User: How does this 64-residue minibinder sit on its target, pantothenate kinase from Clavibacter michiganensis subsp. michiganensis?

Starting design: MSLTEELADLLFKLIDAYPEGASGAPVEDAKRELRDIYKKYGEDFDDETYEIIEEIRILFRSPR

Target: MPDTATGHPTSHGNVSPFVEIARADWAALAPATHLPLRETELVQLRGIGDRLDMHEVEDVYLPLSRLLNLYVTGTKKLHRDTSAFLGERAKSTPFIIGVAGSVAVGKSTVARLLREMLARWDDTPRVELVTTDGFLHPNAELQRRGLMERKGFPESYDRRALLRFVTQVKSGVPEVRAPFYSHLAYDIVPGAEVVVRQPDVLIIEGLNVLQPAASGAKLAVSDLFDFSIYVDARTHDIAQWYEERFLSLQRGAFSNPRSYFHRYAELSPAEAVARARGIWSAINEPNLEQNIRPTRSRATLVLRKDADHSVANVLLRKL

Predicted complex (target, then binder):
Amino acid sequence: MPDTATGHPTSHGNVSPFVEIARADWAALAPATHLPLRETELVQLRGIGDRLDMHEVEDVYLPLSRLLNLYVTGTKKLHRDTSAFLGERAKSTPFIIGVAGSVAVGKSTVARLLREMLARWDDTPRVELVTTDGFLHPNAELQRRGLMERKGFPESYDRRALLRFVTQVKSGVPEVRAPFYSHLAYDIVPGAEVVVRQPDVLIIEGLNVLQPAASGAKLAVSDLFDFSIYVDARTHDIAQWYEERFLSLQRGAFSNPRSYFHRYAELSPAEAVARARGIWSAINEPNLEQNIRPTRSRATLVLRKDADHSVANVLLRKL
Amino acid sequence: MSLTEELADLLFKLIDAYPEGASGAPVEDAKRELRDIYKKYGEDFDDETYEIIEEIRILFRSPR
């Protein structure tokens, strides 16, 4: 496996499977793109963070959506040509994009933005987004296994169910269902499902989408991806963002008695910071360092973020 | 009541509907409530707020 997501600039004697592209150079690729951007749609998607504006969408996500569209159209052509080579009828298959990264890094916001932008290309009007959180074991099961303090670690997921889900979508099954997880309930919601019906593009977002195959397994979920994105930032920046998220939710959402985190609603500001930092250091930071960041080099593309949430550069794996 | 408190109340109302094989009426009531929240607070929300809204929108589309 290539072991570097941050490959060196190419020079005599140095070879990297990745190119590193500064934001300004990446943005310069966008002027040939005809994807319509409507300001009202950007405002509606504003929940990807305080720092996102039309300039970042234009500079980073517009070129990214164009690149993804090029991959989609190229993959469809190759599929048709190889089917003809084999004497078979080509059946359309979904293009699958994995989006990976730490808790609080912004991967869900990236995934939601890509869902909206990719749906605007004529050849991919049907874009679905599913998170791997639905494949966490329910809390009752995690408690029985002693894994509640390990939520988000590989062993906390029903990895066979996740692999089966992605396999069924890639195979063209007409209707495939995933369970639904609520972050406020901190649990699987019984009876609620996400339904995927033969999309043009499926985006799978999660901590674990780039994990290699489990011991003894023939296939990793990522083997089914046509493209993958790792959202990257320094650990201490993500820790700060996690704390900010915790405090934001504490000021309102935690007051609901049904929230798992209701127990923290009445903490003083200092106590809330200490609790957020405690949860981060006990669970999310070890998971990032042990299980998530080591998968960064498996991605097709890395979005590297600075402390202000903005993307500073893009690493792209060469074909 | 704060914005995220109102959204959390709405989210748990929707969550409670699923064990009973919820009909369209609770979902339609919740859609109205979400529209009222937009009228009250506008649409310039932070990241955490949009995450709760996304969960609500997923539940609008979840089958019984």

Reply: It leans on its first and third helices. In helix 1, binder L11 and F12 cover target L184, and binder D16 pairs with target R258. In helix 3, binder E51 and E54 form salt bridges with target R245 and R115, while binder E55, I58 and L59 gather around target F180. Every structure and effect on binding discussed here is computed, not measured.

User: What do P19F and E54V do in round 1?

Reply: The pair is predicted to be harmful and is dropped. Binder F19, in helix 1, makes fuller contact with target P190. Binder V54 still meets target R112 but cannot form the salt bridge to R115, and helix 1 loses contact with target G252 and A253. The missing charge pair is a plausible cause, though it is not tested alone.

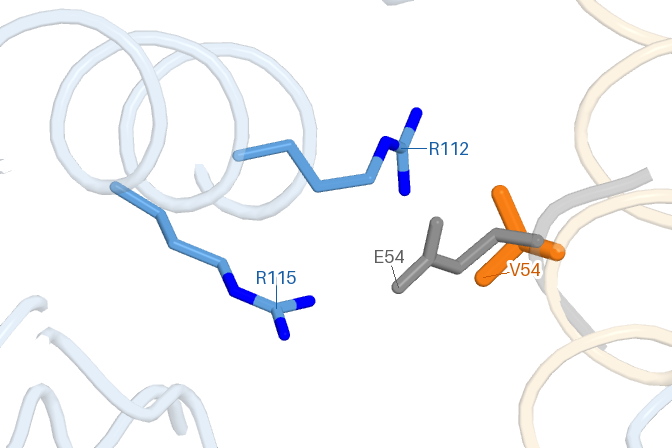
Binder E54V beside target R112 and R115, with the old side chain gray, the new one orange and target residues blue. Here and below, any dashes link polar atoms that lie close in one sampled model; the text counts only contacts that most of the models share.

User: What about E5K, L11I and E51F in round 2?

Reply: These are also predicted to be harmful, so the starting design stays. Binder K5 loses the hydrogen bond to target S255, while I11 still rests on target L184. Binder F51 trades the salt bridge with target R245 for contact with H183, and hydrogen bonds from binder D46 and D47 disappear. The new ring probably cannot repay these polar losses.

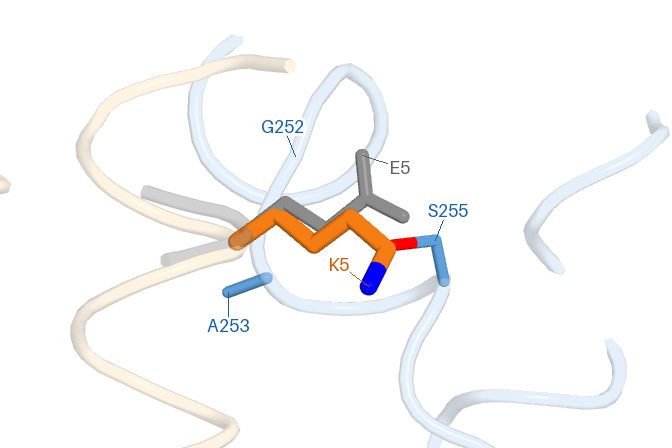
Binder E5K with target G252, A253 and S255.

User: And round 3, with E51Q, I52W and E55T?

Reply: This set is predicted to be very harmful and is discarded. The binder cannot be placed reliably, so its new contacts are unknown. Previously, binder E51 paired with target R245, I52 lay against target L184, and E55 hydrogen-bonded to target S182 and H183. Removing those charges while adding a bulky tryptophan may unseat helix 3.

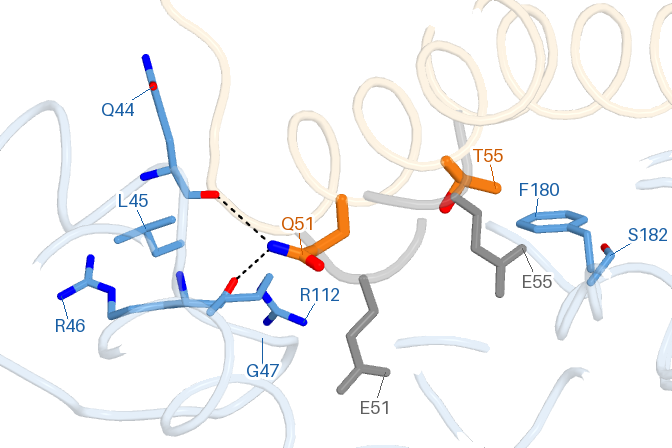
Binder E55T and E51Q, with target residues including R112, F180 and S182.

User: How do A8S, P19K and E48Q fare in round 4?

Reply: They are predicted to be helpful, giving the best design so far. Binder S8 adds a hydroxyl that bonds to target N256, and K19 settles against target P190. Binder Q48 leaves target R245, stays on L249, and hydrogen-bonds to S248 and the A253 backbone. These gains may outweigh the hydrogen bonds lost by binder T4 and E5, but no single substitution can take the credit.

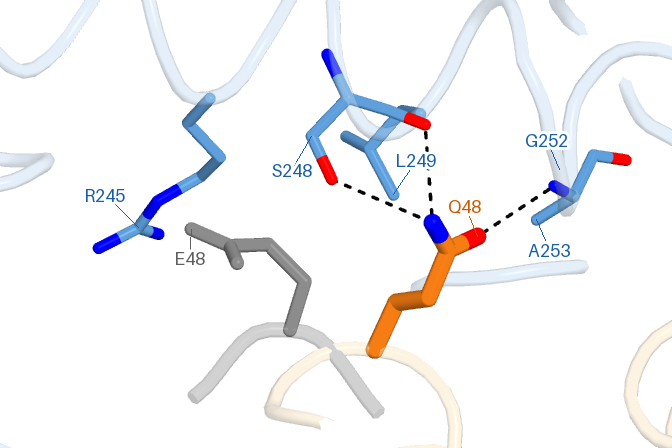
Binder E48Q among target R245, S248, L249, G252 and A253.

User: Round 5 tries E5L, L11I and P63N. What happens?

Reply: The combination is predicted to be harmless, but brings no gain and is not kept. Binder L5 rests on target N256, and I11 preserves contact with target L184. In the binder's tail, N63 only grazes target R177, whereas proline lay against R177, E193 and V195. That packing appears dispensable here.

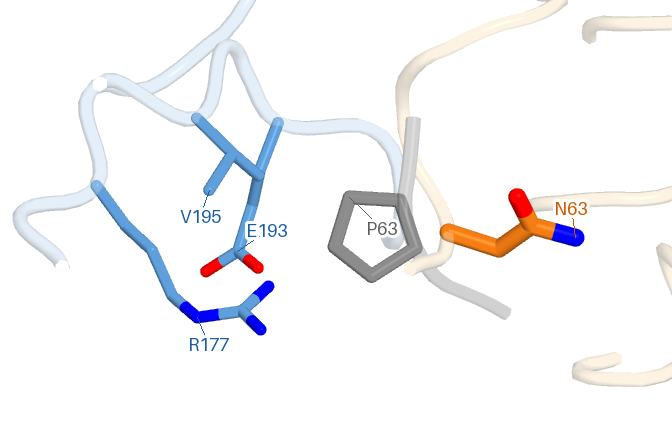
Binder P63N with target R177, E193 and V195.

User: What comes of I15S, D47T and Q48N in round 6?

Reply: They are predicted to be harmful and are set aside. Binder S15 still meets target V189, though with less nonpolar surface. Binder T47 loses the hydrogen bond to the target D50 backbone, and N48 loses those to target S248 and A253. Asparagine is a carbon shorter than glutamine, so reach may matter.

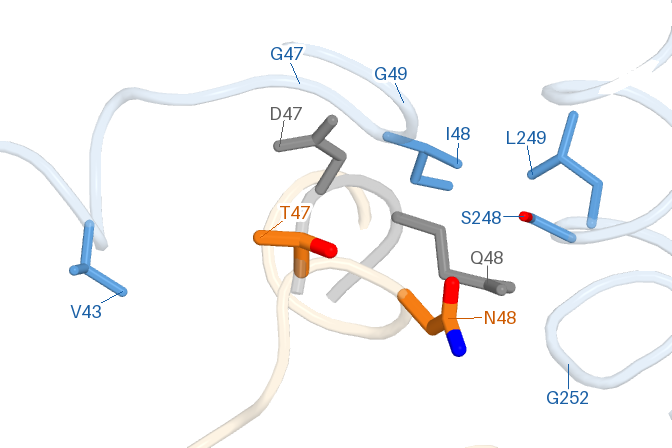
Binder Q48N and D47T, with target residues including G47, I48, S248 and L249.

User: And F45Y with Y50F in round 7?

Reply: This pair is predicted to be harmless and is not adopted. Either ring at binder loop position 45 only brushes target D50. Binder F50 stays against target G47 and I48 but leaves R112, suggesting that the tyrosine hydroxyl adds little in this design.

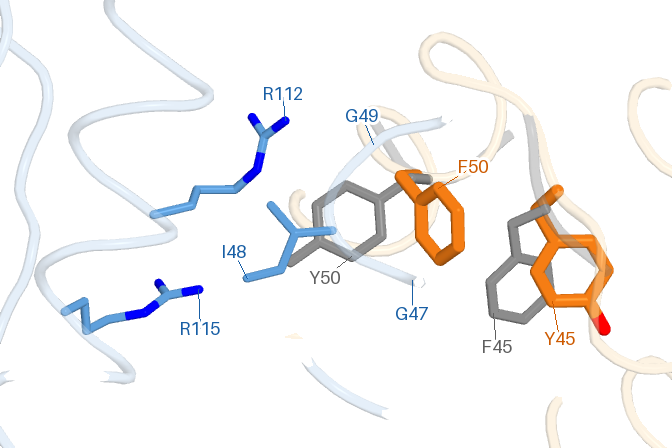
Binder Y50F and F45Y with target G47, I48, G49, R112 and R115.

User: What do L11E and D16E do in round 8?

Reply: They are predicted to be harmless, leaving the best design so far unchanged. Binder E11 keeps contact with target L184 and adds a hydrogen bond to S182, which binder E55 gives up while bonding to target H183. Binder E16 loses the salt bridge to target R258 despite keeping its charge. Gains and losses may cancel.

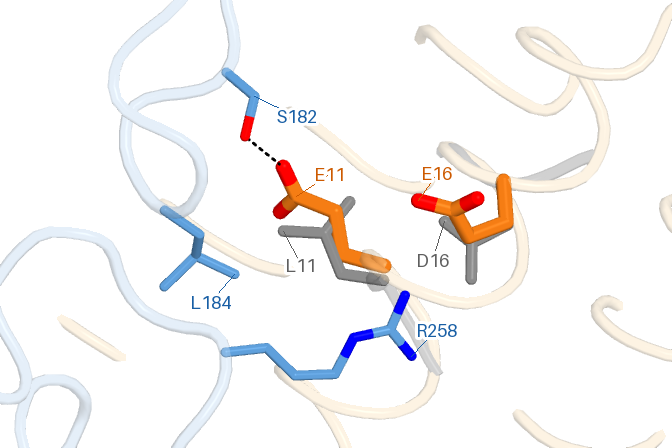
Binder L11E and D16E with target S182, L184 and R258.

User: Round 9 brings T4I, Q48E and Y50R. How does it go?

Reply: These substitutions are predicted to be harmless, and none is carried forward. Binder I4 covers target G252 and A253 as threonine did, while R50 gains a salt bridge to target D50. Binder E48 still hydrogen-bonds to target S248 and A253, which cautions against attributing round 4 to glutamine alone.

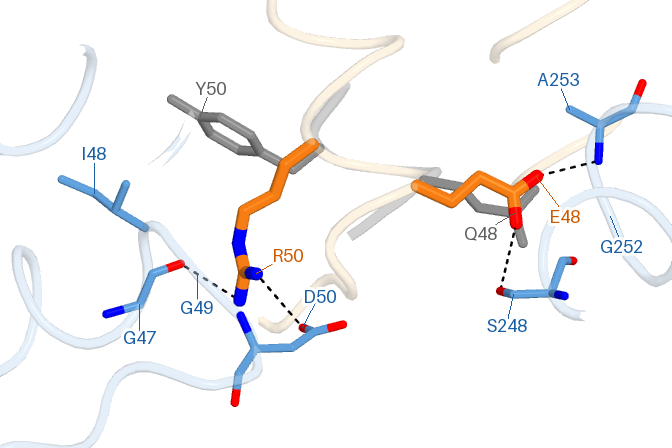
Binder Y50R and Q48E, with target residues including G47, D50, S248 and A253.

User: What about D9S and Y18F in round 10?

Reply: They too are predicted to be harmless and are left out. Binder S9 loses the hydrogen bond to target N256 at no evident cost. Binder F18 lies on target G191 and A192 just as tyrosine did, so the ring seems sufficient.

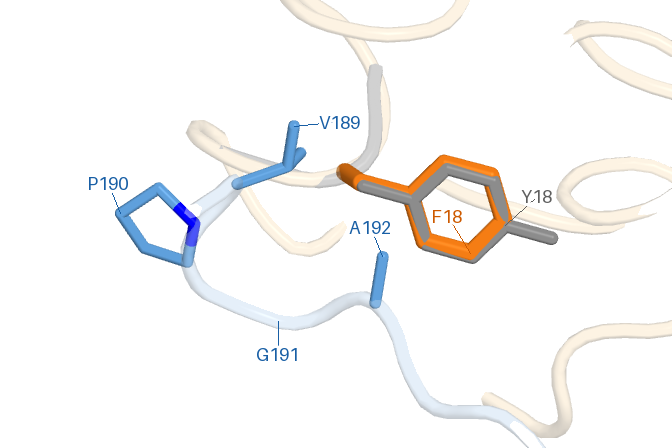
Binder Y18F beside target V189, P190, G191 and A192.

User: And Q48L, E54D and E55H in round 11?

Reply: Together they are predicted to be very harmful and are rejected. Binder D54 retains the salt bridge to target R115. Binder L48 still touches target L249, and H55 target F180, but the hydrogen bonds from these positions vanish, as does that from binder D47. Packing alone apparently cannot replace this polar network.

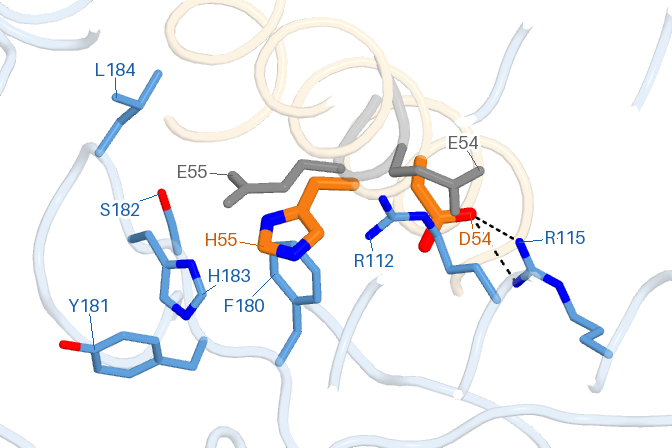
Binder E55H and E54D, with target residues including R115, F180, S182 and H183.

User: How do F12Y, Q48E and L59G fare in round 12?

Reply: The set is predicted to be very harmful and is not kept. No dependable binding arrangement emerges. Since Q48E was tolerated in round 9, suspicion falls on the others. Binder Y12 adds a hydroxyl where phenylalanine nestled against target L184 and A185, while G59 removes the side chain resting on target F180 and may loosen helix 3.

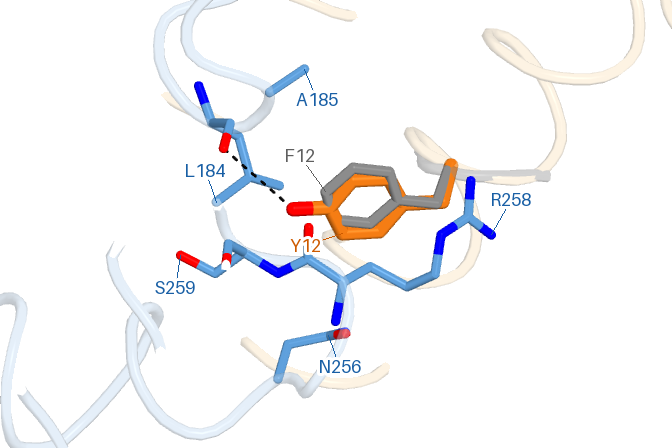
Binder F12Y among target L184, A185, N256, R258 and S259.

User: What happens with K19Y and L59K in round 13?

Reply: They are predicted to be very harmful and are dropped, with the binder's placement again uncertain. Before, binder K19 met target P190 and L59 met target F180. Lysine would bring a charge to that aromatic patch. This round and the previous one point to a need for binder L59, though neither isolates it.

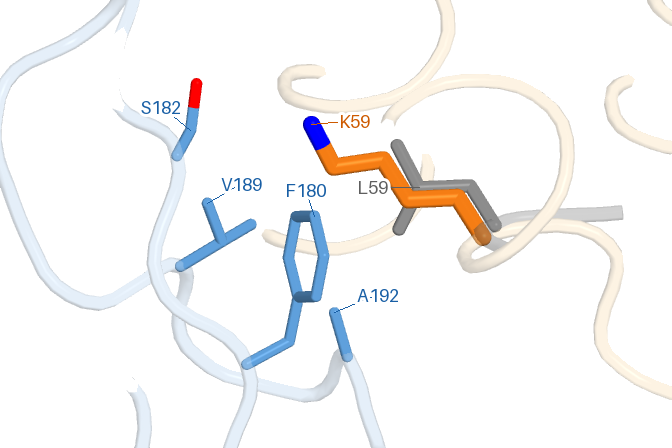
Binder L59K with target F180, S182, V189 and A192.

User: And round 14, with F12L and K19E?

Reply: The pair is predicted to be harmful, so the round 4 design stands. Binder E19 keeps contact with target P190. The smaller binder L12 reaches target L184 and R258 but no longer A185, N256 or S259, and binder S8 loses its hydrogen bond. Leucine probably underfills the site.

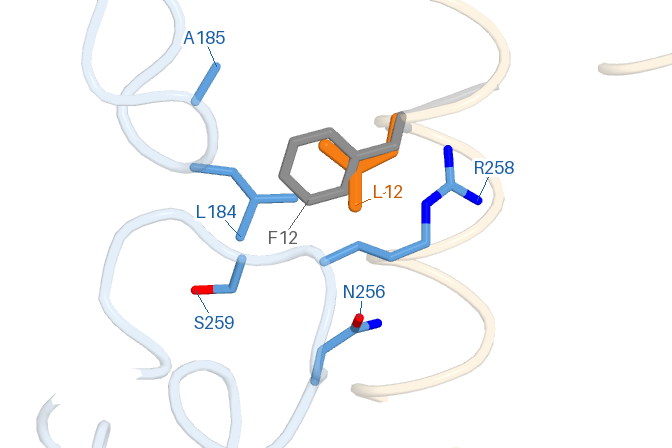
Binder F12L among target L184, A185, N256, R258 and S259.

User: What do D47E and P63Y do in round 15?

Reply: They are predicted to be helpful, and both enter the best design so far. Binder E47 remains near the like-charged target D50 and bonded to its backbone, but now also reaches target T109 for a hydrogen bond and R112 for a salt bridge. Binder E51 pairs with that arginine too, and Y50 bonds to target R115. Binder Y63 gives up proline's packing and merely skims target R177, so the longer acid is the likelier contributor, although untested alone.

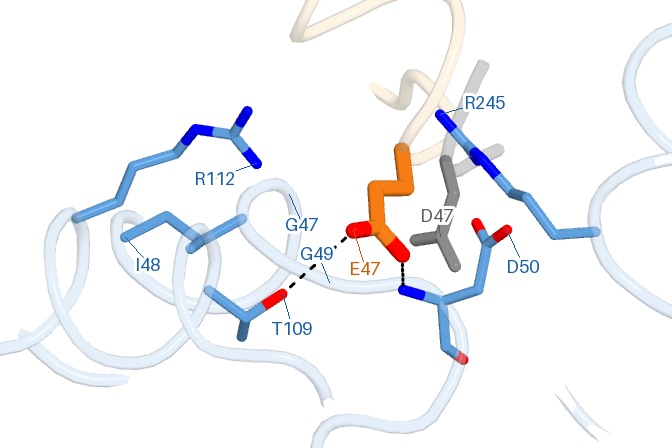
Binder D47E, with target residues including G49, D50, T109 and R112.

User: How about S2T, T4I and R61K in round 16?

Reply: These are predicted to be harmless and are not retained. Binder position 2 has no lasting target contact either way, and I4 preserves threonine's contacts. Binder K61 keeps the salt bridge to target E128 and avoids the nearby positive charge of R197, without evident benefit.

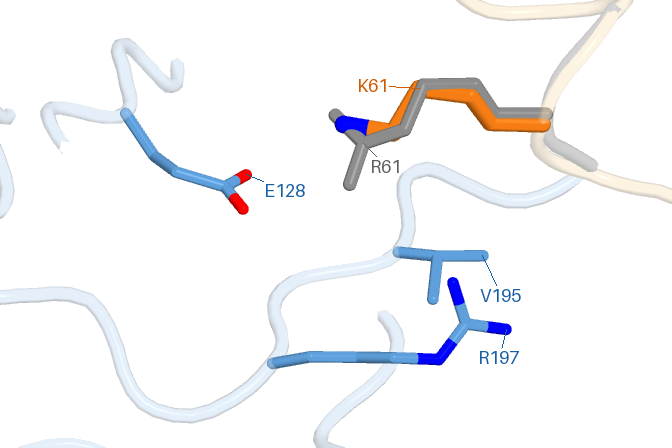
Binder R61K with target E128, V195 and R197.

User: And D9N, D46N and R64E in round 17?

Reply: The set is predicted to be harmless and is not taken up. Binder N9 still hydrogen-bonds to target N256, and N46 removes a negative charge beside target D50. Binder E64 exchanges a salt bridge with target E193 for a backbone hydrogen bond to target R197. Reduced repulsion may offset the lost pairing.

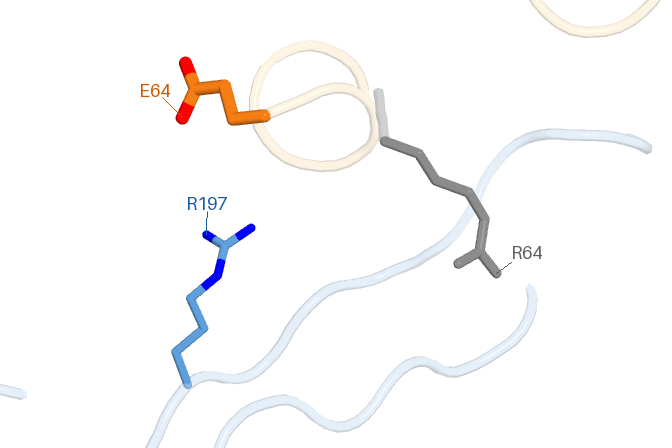
Binder R64E near target R197, with the old binder laid onto the new pose.

User: Which design is best overall?

Reply: The round 15 design, carrying A8S, P19K, D47E, E48Q and P63Y. It is predicted to bind better than the start, and its interface is modelled with confidence.

Final design: MSLTEELSDLLFKLIDAYKEGASGAPVEDAKRELRDIYKKYGEDFDEQTYEIIEEIRILFRSYR

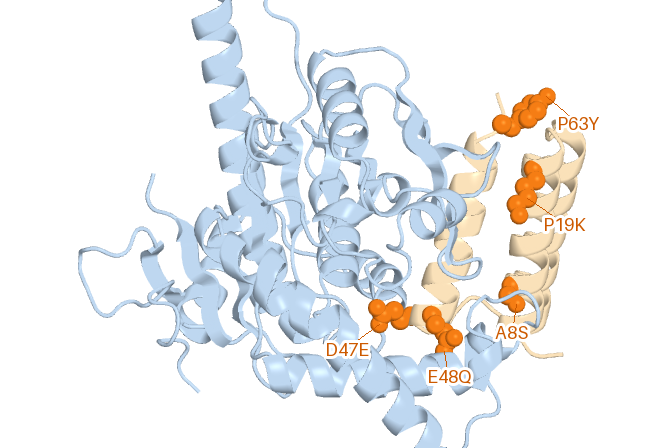
The whole final complex, with the target pale blue, the binder pale orange and side chains that differ from the start as orange spheres.

User: What does this target want from a binder?

Reply: Because substitutions came in groups, each preference is an inference. The predictions favor nonpolar anchors: binder F12 against target L184 and A185, and binder L59, alongside I58, against target F180.

They also favor long polar side chains on helix 3. Binder E47, E51 and E54 face target R112, R115 and R245, binder E55 bonds to target S182 and H183, and glutamine or glutamate at binder position 48 reaches target S248 and A253. Binder positions 4, 9, 11, 18, 50 and 61 appear more tolerant.

The changes to avoid, on these predictions, are shrinking binder F12, putting glycine or lysine at position 59, shortening position 48 or making it nonpolar, and removing the acids at 51, 54 and 55.